Fitting a nanobody to a DUF5615 family PIN-like protein

A surface that mixes small nonpolar groups with charged and polar ones poses a chemical problem: a binder gains by covering the former, but pays for stripping water from the latter unless it supplies new partners. Such is this site on the DUF5615 family PIN-like protein of Mobiluncus mulieris, where helices set leucine, valine and alanine among glutamate, glutamine and arginine, beside a largely polar C-terminal tail. All structures and binding outcomes here are computer predictions, not measurements.

The target sequence: MPKARFFIDRCLESPSLIKGLREAGLDVVTMRDVFGDRGEQVTDLEWLRYCGQHNLIALTKDSRISRNQVEREAVIANKVRYVRTTAAGLRIDMIQDRILQHRKKLENLINQAGPTFHKIDGFGFTNETLKMLKKSQHPSNQ

The starting nanobody: DVQLQASGGGSVQAGGSLRLSCVASQNIDDFLAMGWYRQVPGSQRERVALIFIFTGDIAGSVEGRFTISRDNAKNSIYLQMNNLKPEDSAVYYCRALFTKVYWGQGTQVTVSS

Structure prediction before any mutation:
């Protein structure tokens, strides 16, 4: 069975978080691993395309709604398996624990064709794919 | 900031055709996508057609009656609308997906029976 491989967006790219996820056995690559010193200048379009091309499951933090619209369409265009995590106000160990709590579901995403949209929060691991496709069809004015 | 200027709307009898144009204020080669959305009062905007700039892939089409196209040299996209029906009456908005979302001001299409 192919092993799931995860791309960590810069908003979650903490050395201690990355170390913790790798020690737990997740196959994780980061913005810095892939793009080196250019990482700060890499656009959402570029890294999401990379994820689609390399079958990487994207792990990212919730962001502003206008940025989410561009990310949504880029995920769709590149058929990415996309996971967003609520992390505001959480310590790094709490973010790590939240991600690892859903490890089996995260790893099973490799068995689904993209695009997929999932959310991790304090309530669980939610499939948002149909909701996001509907939002793509009926976007907000923002 | 990117500015989008839509034009080509107007009034037409059912069965007629219109061609909408949208010109961006800058080169569009690096955009993710551009497209057309429409809205009637009291409803959400809905996707009519979207073209992804790098691949040329197209999402959306109204029963095969509408065709989206692009001309990167003119920083423009177009919507050819054929066999128009009264239910196609709406404000049509041009949208660009680049570093963020940009919307044009809209152009009214009115189809009379």
């Amino acid at each position: 069975m192919p092993k799931a491989r995860f791309f960590i967006d810069r908003c979650l790219e903490s050395p201690s978080l990355i170390k913790g996820l790798r020690e737990a056995g997740l196959d994780v690559v980061t913005m810095r691993d892939v793009f080196g010193d250019r990482g700060e200048q890499v656009t959402d379009l570029e890294w999401l395309r990379y994820c689609g091309q390399h079958n990487l499951i994207a792990l990212t933090k919730d962001s502003r709604i206008s940025r989410n619209q561009v990310e949504r369409e880029a995920v769709i265009a590149n058929k990415v398996r996309y996971v967003r995590t609520t992390a505001a106000g959480l310590r790094i160990d709490m973010i790590q624990d939240r991600i690892l709590q859903h490890r089996k579901k995260l790893e099973n995403l490799i068995n689904q064709a993209g695009p997929t949209f999932h959310k991790i929060d304090g309530f669980g691991f939610t499939n948002e794919t149909l909701k996001m496709l509907k939002k793509s069809q009926h976007p907000s004015n923002q | 900031d990117v500015q989008l200027q839509a034009s080509g709307g107007g009034s037409v009898q059912a069965g007629g055709s219109l061609r909408l144009s949208c010109v961006a204020s800058q080169n569009i080669d690096d955009f993710l996508a551009m497209g057309w959305y429409r809205q009637v009062p009291g409803s959400q905007r809905e996707r009519v057609a979207l073209i992804f700039i790098f691949t040329g892939d197209i999402a959306g089409s109204v029963e095969g009656r509408f065709t989206i196209s692009r001309d990167n040299a003119k920083n423009s996209i177009y919507l050819q609308m054929n066999n128009l029906k009264p239910e196609d009456s709406a404000v049509y908005y041009c949208r660009a997906l680049f570093t963020k979302v940009y919307w044009g001001q809209g152009t009214q299409v009115t189809v009379s029976s």

Residues are numbered sequentially along each chain, with no antibody scheme. Each mutant is made from the best design so far, called the incumbent.

1. The mutation is tyrosine in place of Leu32, a residue of the binder's CDR1 loop that rests on target Leu45, Glu73 and Ala74. The predicted verdict is a greatly impaired binder. No reliable bound arrangement emerges, so the tyrosine's contacts are unknown. Its long, rigid ring may be too large for the space that leucine fills.

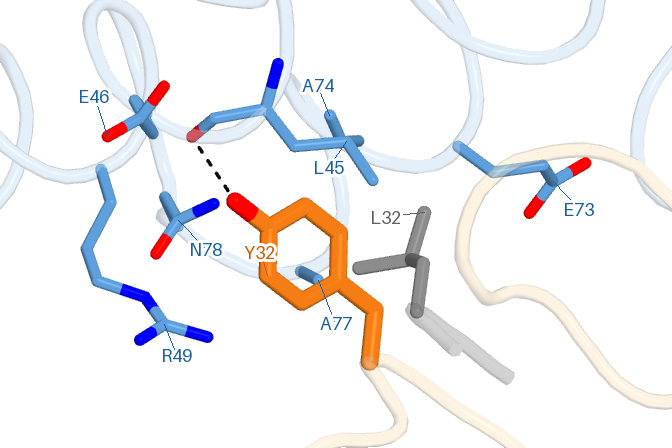
Tyrosine in place of binder Leu32 near target Leu45, Glu73 and Ala74, with the old side chain gray, the new one orange and target residues blue. These views use one predicted model apiece and draw its polar contacts as dashes; the description keeps to bonds found in a majority of the models.

2. This mutant has tryptophan in place of Leu50 and asparagine in place of Phe52, both in CDR2. Leu50 only grazes target Glu73, while Phe52 lies against target Ala77. With the incumbent as the baseline, the pair sharply lowers predicted affinity. The binder cannot be placed with confidence. Crowding at 50, loss of the ring at 52, or both could be responsible.

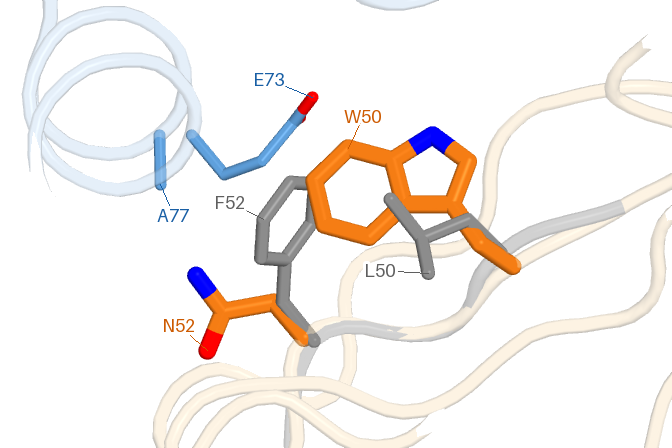
Tryptophan in place of binder Leu50 and asparagine in place of Phe52, overlaid on the earlier pose with target Glu73 and Ala77.

3. Here tyrosine in place of Leu32 comes with threonine in place of Lys100. The leucine contacts target Leu45, Glu73 and Ala74, and the CDR3 lysine just reaches target Val70. Against the target, this form is predicted to perform far worse than the incumbent. Again there is no dependable complex. Since the tyrosine alone is already very damaging, we learn little about position 100.

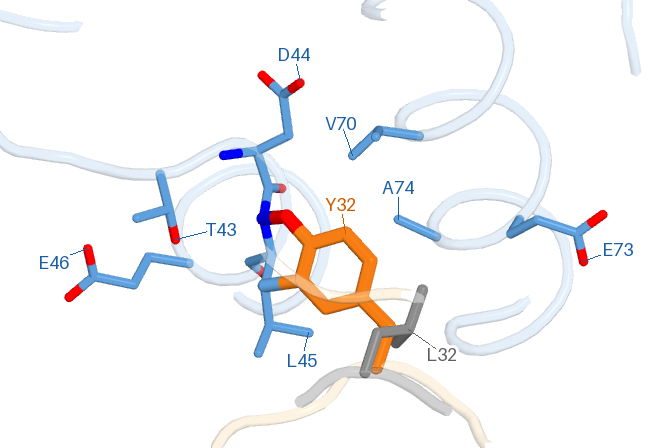
Tyrosine in place of binder Leu32, with target Leu45, Val70, Glu73 and Ala74.

4. CDR3 receives glutamine in place of Arg95 and tyrosine in place of Phe98. Arg95 hydrogen-bonds to target Gln69, leans on Pro139 and lies near the like charge of Arg72; Phe98 brushes target Leu45 and Val70. If both mutations are introduced, binding is expected to stay about the same, so neither is kept. Gln95 preserves the bond to Gln69, and Tyr98 remains peripheral. Binder Tyr37 and Leu97 also engage Gln69, while binder Gln44 and Phe54 lose their packing on target His138 and Arg49. These gains and relief of the charge repulsion may offset the lost packing, including that of position 95 on Pro139.

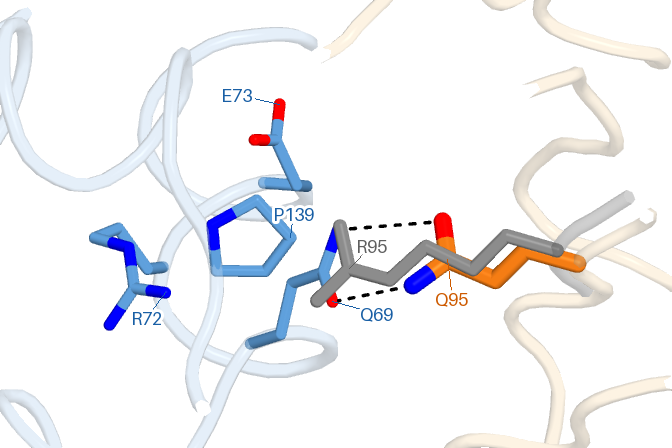
Glutamine in place of binder Arg95, with target Gln69, Arg72, Glu73 and Pro139.

5. The mutation is tyrosine in place of Leu50, the CDR2 residue at the fringe of target Glu73. On evaluation, this mutant is predicted to bind far more weakly than the incumbent. It yields no trustworthy pose. A residue with little target contact can evidently still matter, perhaps because a bulky replacement displaces its neighbours in the binder.

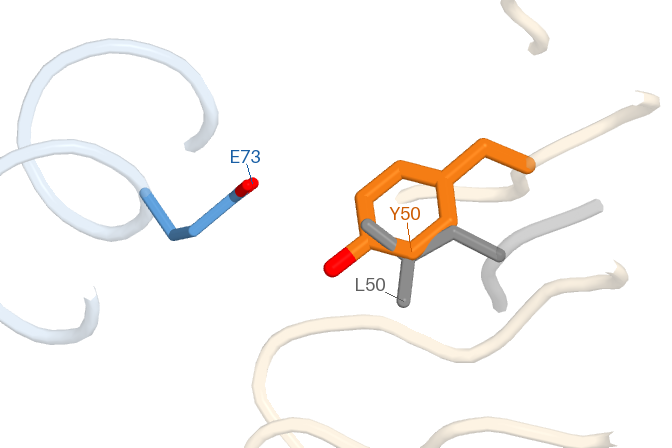
Tyrosine in place of binder Leu50, with target Glu73.

6. This mutant carries tyrosine in place of Val101, which sits in CDR3 against target Gln69. The mutation is expected to leave the binder about as able to bind, and the starting design remains the incumbent. The ring spreads over target Ser66, Gln69, Val70 and Gln142 and hydrogen-bonds to the Gln142 backbone. The added contacts bring no clear benefit, possibly because restraining and dehydrating a chain end costs as much as it returns.

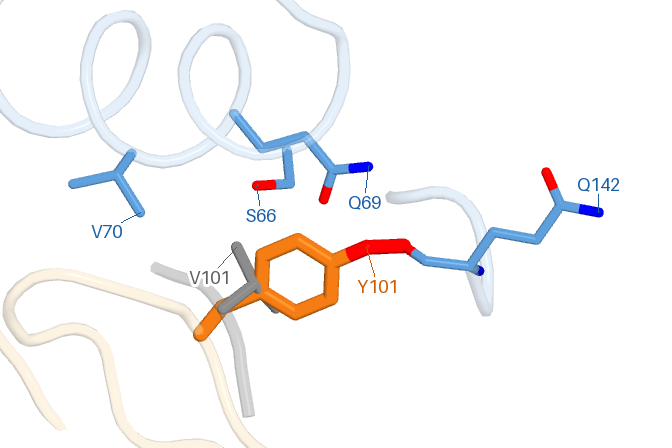
Tyrosine in place of binder Val101, with target Ser66, Gln69, Val70 and Gln142.

7. Here we have tyrosine in place of Phe52 and valine in place of Thr99. The CDR2 phenylalanine covers target Ala77, and the CDR3 threonine skims target Val70. The predicted verdict is an improved binder, which becomes the incumbent with both mutations. Tyr52 still covers Ala77 and adds a hydrogen bond to target Glu73, while binder Asp57 gains a salt bridge to target Lys79. Val99 stays marginal. A hydroxyl that partners the carboxylate without sacrificing the ring is a plausible explanation, although the two mutations are not tested separately.

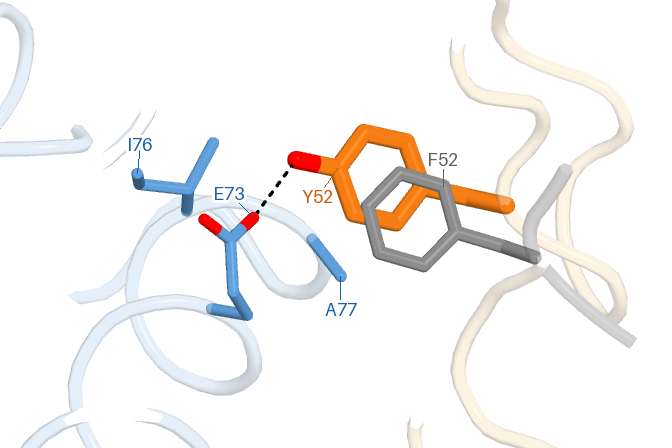
Tyrosine in place of binder Phe52, with target Glu73, Ile76 and Ala77.

8. The mutations are arginine in place of Leu32 and arginine in place of Val101. Leu32 now touches target Ala77 as well as Leu45, Glu73 and Ala74, and Val101 meets target Gln69. Relative to the incumbent, the pair greatly lowers computed affinity. No convincing complex forms. Although Glu73 offers an opposite charge, burying a long, charged side chain among the nonpolar neighbours of position 32 is probably costly; Arg101 may also contribute.

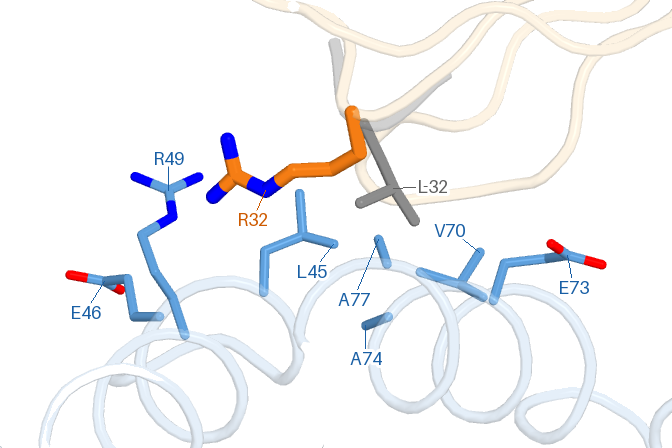
Arginine in place of binder Leu32, overlaid on the earlier pose with target Leu45, Glu73, Ala74 and Ala77.

9. CDR3 receives isoleucine in place of Leu97, which lies against target Val70 and Glu73. Against the target, this form is predicted to perform better than the incumbent, and replaces it. Isoleucine touches the same residues, so the contacts do not explain the gain. Branching nearer the backbone may give a closer fit or a steadier loop.

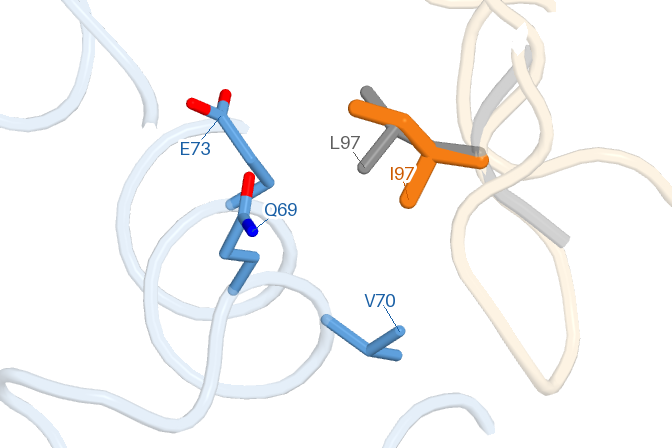
Isoleucine in place of binder Leu97, with target Gln69, Val70 and Glu73.

10. The mutation is phenylalanine in place of Leu32, which nestles among target Leu45, Glu73, Ala74 and Ala77. If it is introduced, binding is expected to weaken, so leucine stays. The ring keeps those neighbours, and binder Arg45 gains a backbone hydrogen bond to target His138. However, binder Tyr52 loses its bond to Glu73, Asp57 its salt bridge to Lys79, and Phe98 the packing on Leu45 that it has in the incumbent. The extra bulk seems to disturb the surrounding interface.

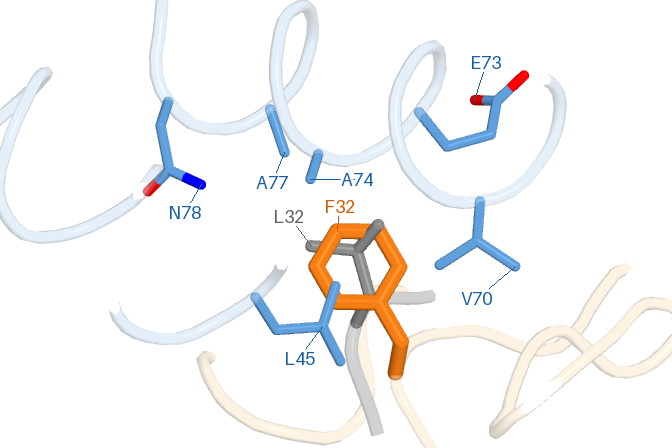
Phenylalanine in place of binder Leu32, with target Leu45, Glu73, Ala74 and Ala77.

11. This mutant has glycine in place of Tyr52 and asparagine in place of Val99. Tyr52 bonds to target Glu73 and covers Ala77, while Val99 lightly touches target Thr43 and Val70. On evaluation, it is predicted to bind much more weakly than the incumbent. The binder shifts, Gly52 forms a backbone-to-backbone hydrogen bond with Ala77, and Asn99 finds no steady partner. Binder Leu32 leaves target Glu73 and Ala77 for Arg49 and Asn78. Removing the ring may take away a support that positions the binder.

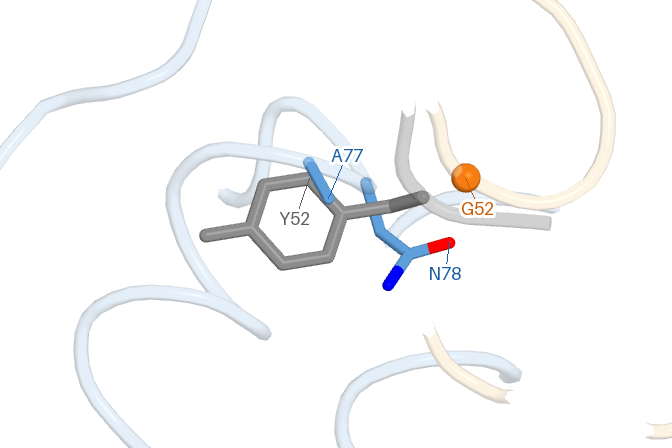
Glycine in place of binder Tyr52 near target Ala77 and Asn78, with the old binder overlaid on the new pose.

12. Here glycine in place of Tyr52 comes with arginine in place of Phe98. The tyrosine engages target Glu73 and Ala77, and the phenylalanine rests on target Leu45. The pair is expected to leave the binder far less able to bind. The pose again shifts, with Gly52 bonded to the Ala77 backbone and binder Leu32 displaced toward target Arg49 and Asn78. Arg98 hardly reaches Leu45. A similar shift with a different companion mutation points to the glycine, without isolating it.

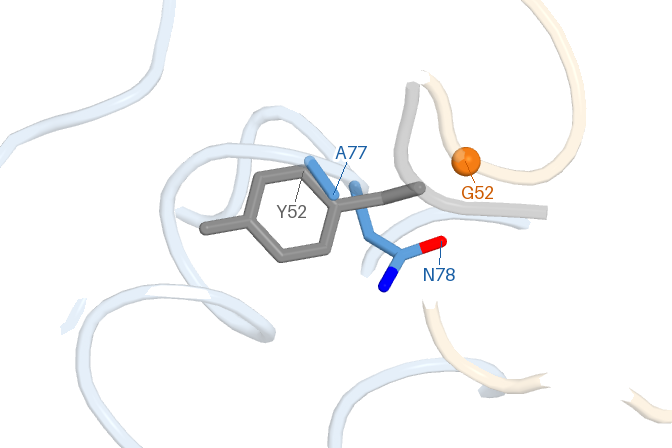
Glycine in place of binder Tyr52, with target Ala77 and Asn78 and the old binder superimposed on the new pose.

13. CDR3 receives lysine in place of Ile97, which contacts target Val70 and Glu73. The predicted verdict is a severely impaired binder. There is no reliable pose in which to look for a salt bridge to Glu73. The position probably needs nonpolar packing more than it needs a complementary charge.

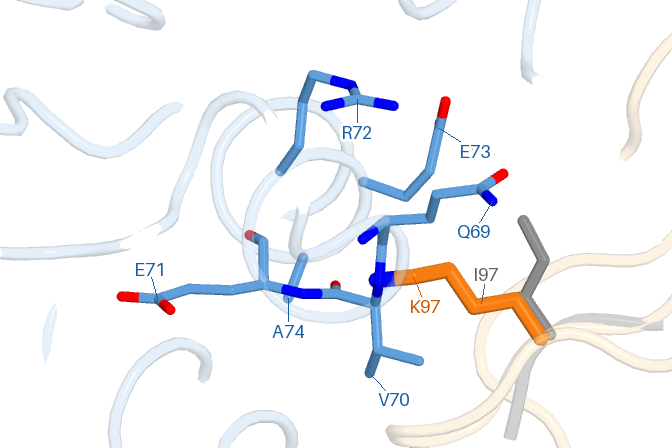
Lysine in place of binder Ile97, overlaid on the earlier pose with target Gln69, Val70, Glu73 and Ala74.

14. The mutation is tryptophan in place of Val99, a CDR3 residue in glancing contact with target Thr43 and Val70. It keeps predicted affinity near the incumbent's baseline and is not carried forward. Trp99 settles against target Thr43 and Leu45, but binder Phe98 loses its hold on Leu45. One ring seems simply to take over from another.

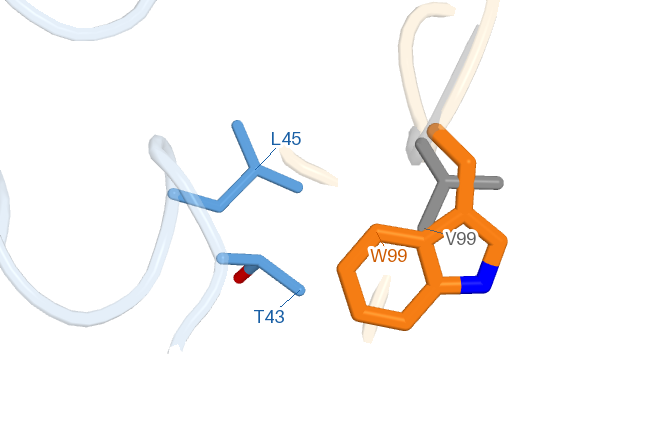
Tryptophan in place of binder Val99, with target Thr43 and Leu45.

15. This mutant carries threonine in place of Ile97, the CDR3 side chain lying on target Val70 and Glu73. Against the target, it is predicted to perform far worse than the incumbent. Its placement is too uncertain to assign contacts. Threonine branches as isoleucine does but is smaller and polar, suggesting that branching is insufficient without nonpolar bulk.

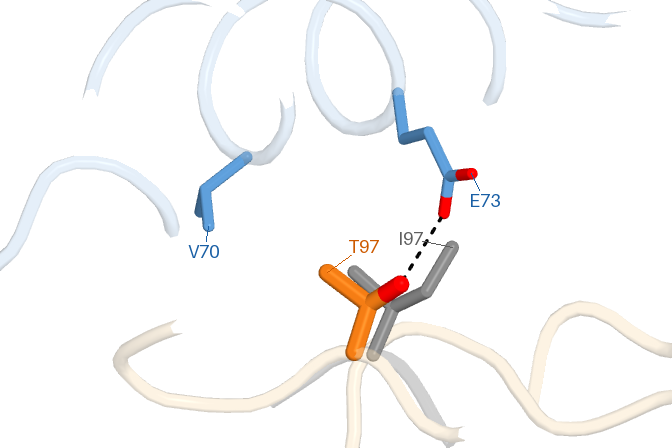
Threonine in place of binder Ile97, with target Val70 and Glu73.

16. The mutations are isoleucine in place of Tyr52 and tyrosine in place of Arg95. Tyr52 bonds to target Glu73 and covers Ala77; Arg95 bonds to target Gln69 and leans on Pro139. If both are introduced, binding is expected to weaken greatly. Ile52 retains Ala77 but cannot hydrogen-bond to Glu73, and Tyr95 gives up the arginine's partners and merely grazes Glu73. New hydrogen bonds from binder Tyr37 and Arg45 to the target's tail apparently do not compensate. Either mutation, or both, could cause the loss.

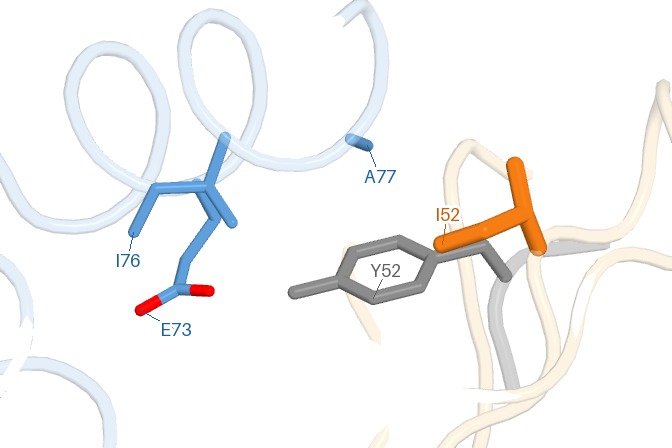
Isoleucine in place of binder Tyr52, with target Glu73, Ile76 and Ala77.

The best design overall is mutant 9, with tyrosine in place of Phe52, isoleucine in place of Leu97 and valine in place of Thr99. It is predicted to bind far better than the starting nanobody, and its interface is modelled with confidence.

Its sequence: DVQLQASGGGSVQAGGSLRLSCVASQNIDDFLAMGWYRQVPGSQRERVALIYIFTGDIAGSVEGRFTISRDNAKNSIYLQMNNLKPEDSAVYYCRAIFVKVYWGQGTQVTVSS

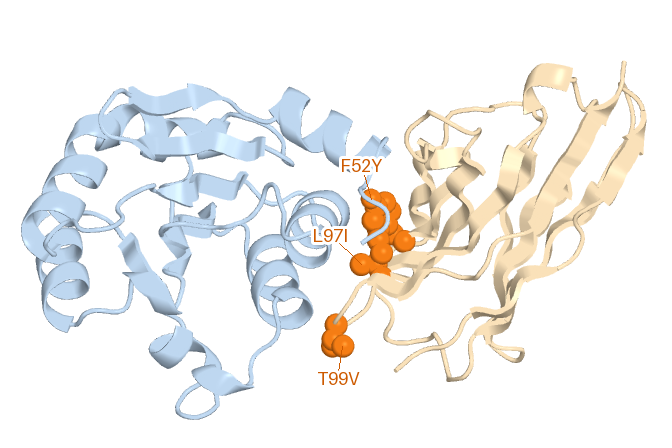
The final complex, with the target pale blue, the binder pale orange and the side chains that differ from the start as orange spheres.

What does this target want from a binder? On its helical face, the predictions favor medium-sized aliphatic side chains: binder Leu32 against target Leu45, Glu73, Ala74 and Ala77, and binder Ile97 against target Val70 and Glu73. At binder position 52 they favor tyrosine, which both covers Ala77 and bonds to Glu73, although all the evidence there comes from paired mutations.

Around this centre, the favored design pairs binder Arg95 with target Gln69, binder Asp57 with target Lys79, and binder Phe54 and Phe98 with target Arg49 and Leu45, respectively. Framework residues Tyr37, Gln44, Arg45, Arg47 and Trp103 hold the target's tail, though no mutant tests them.

The predictions argue against aromatic rings at binder positions 32 and 50, lysine or threonine at 97 and, less directly, arginine at 32 or removal of the ring at 52. Large rings at 99 and 101 are tolerated but add contact without a predicted gain. Close fit at the centre appears to count for more than extra surface at the rim.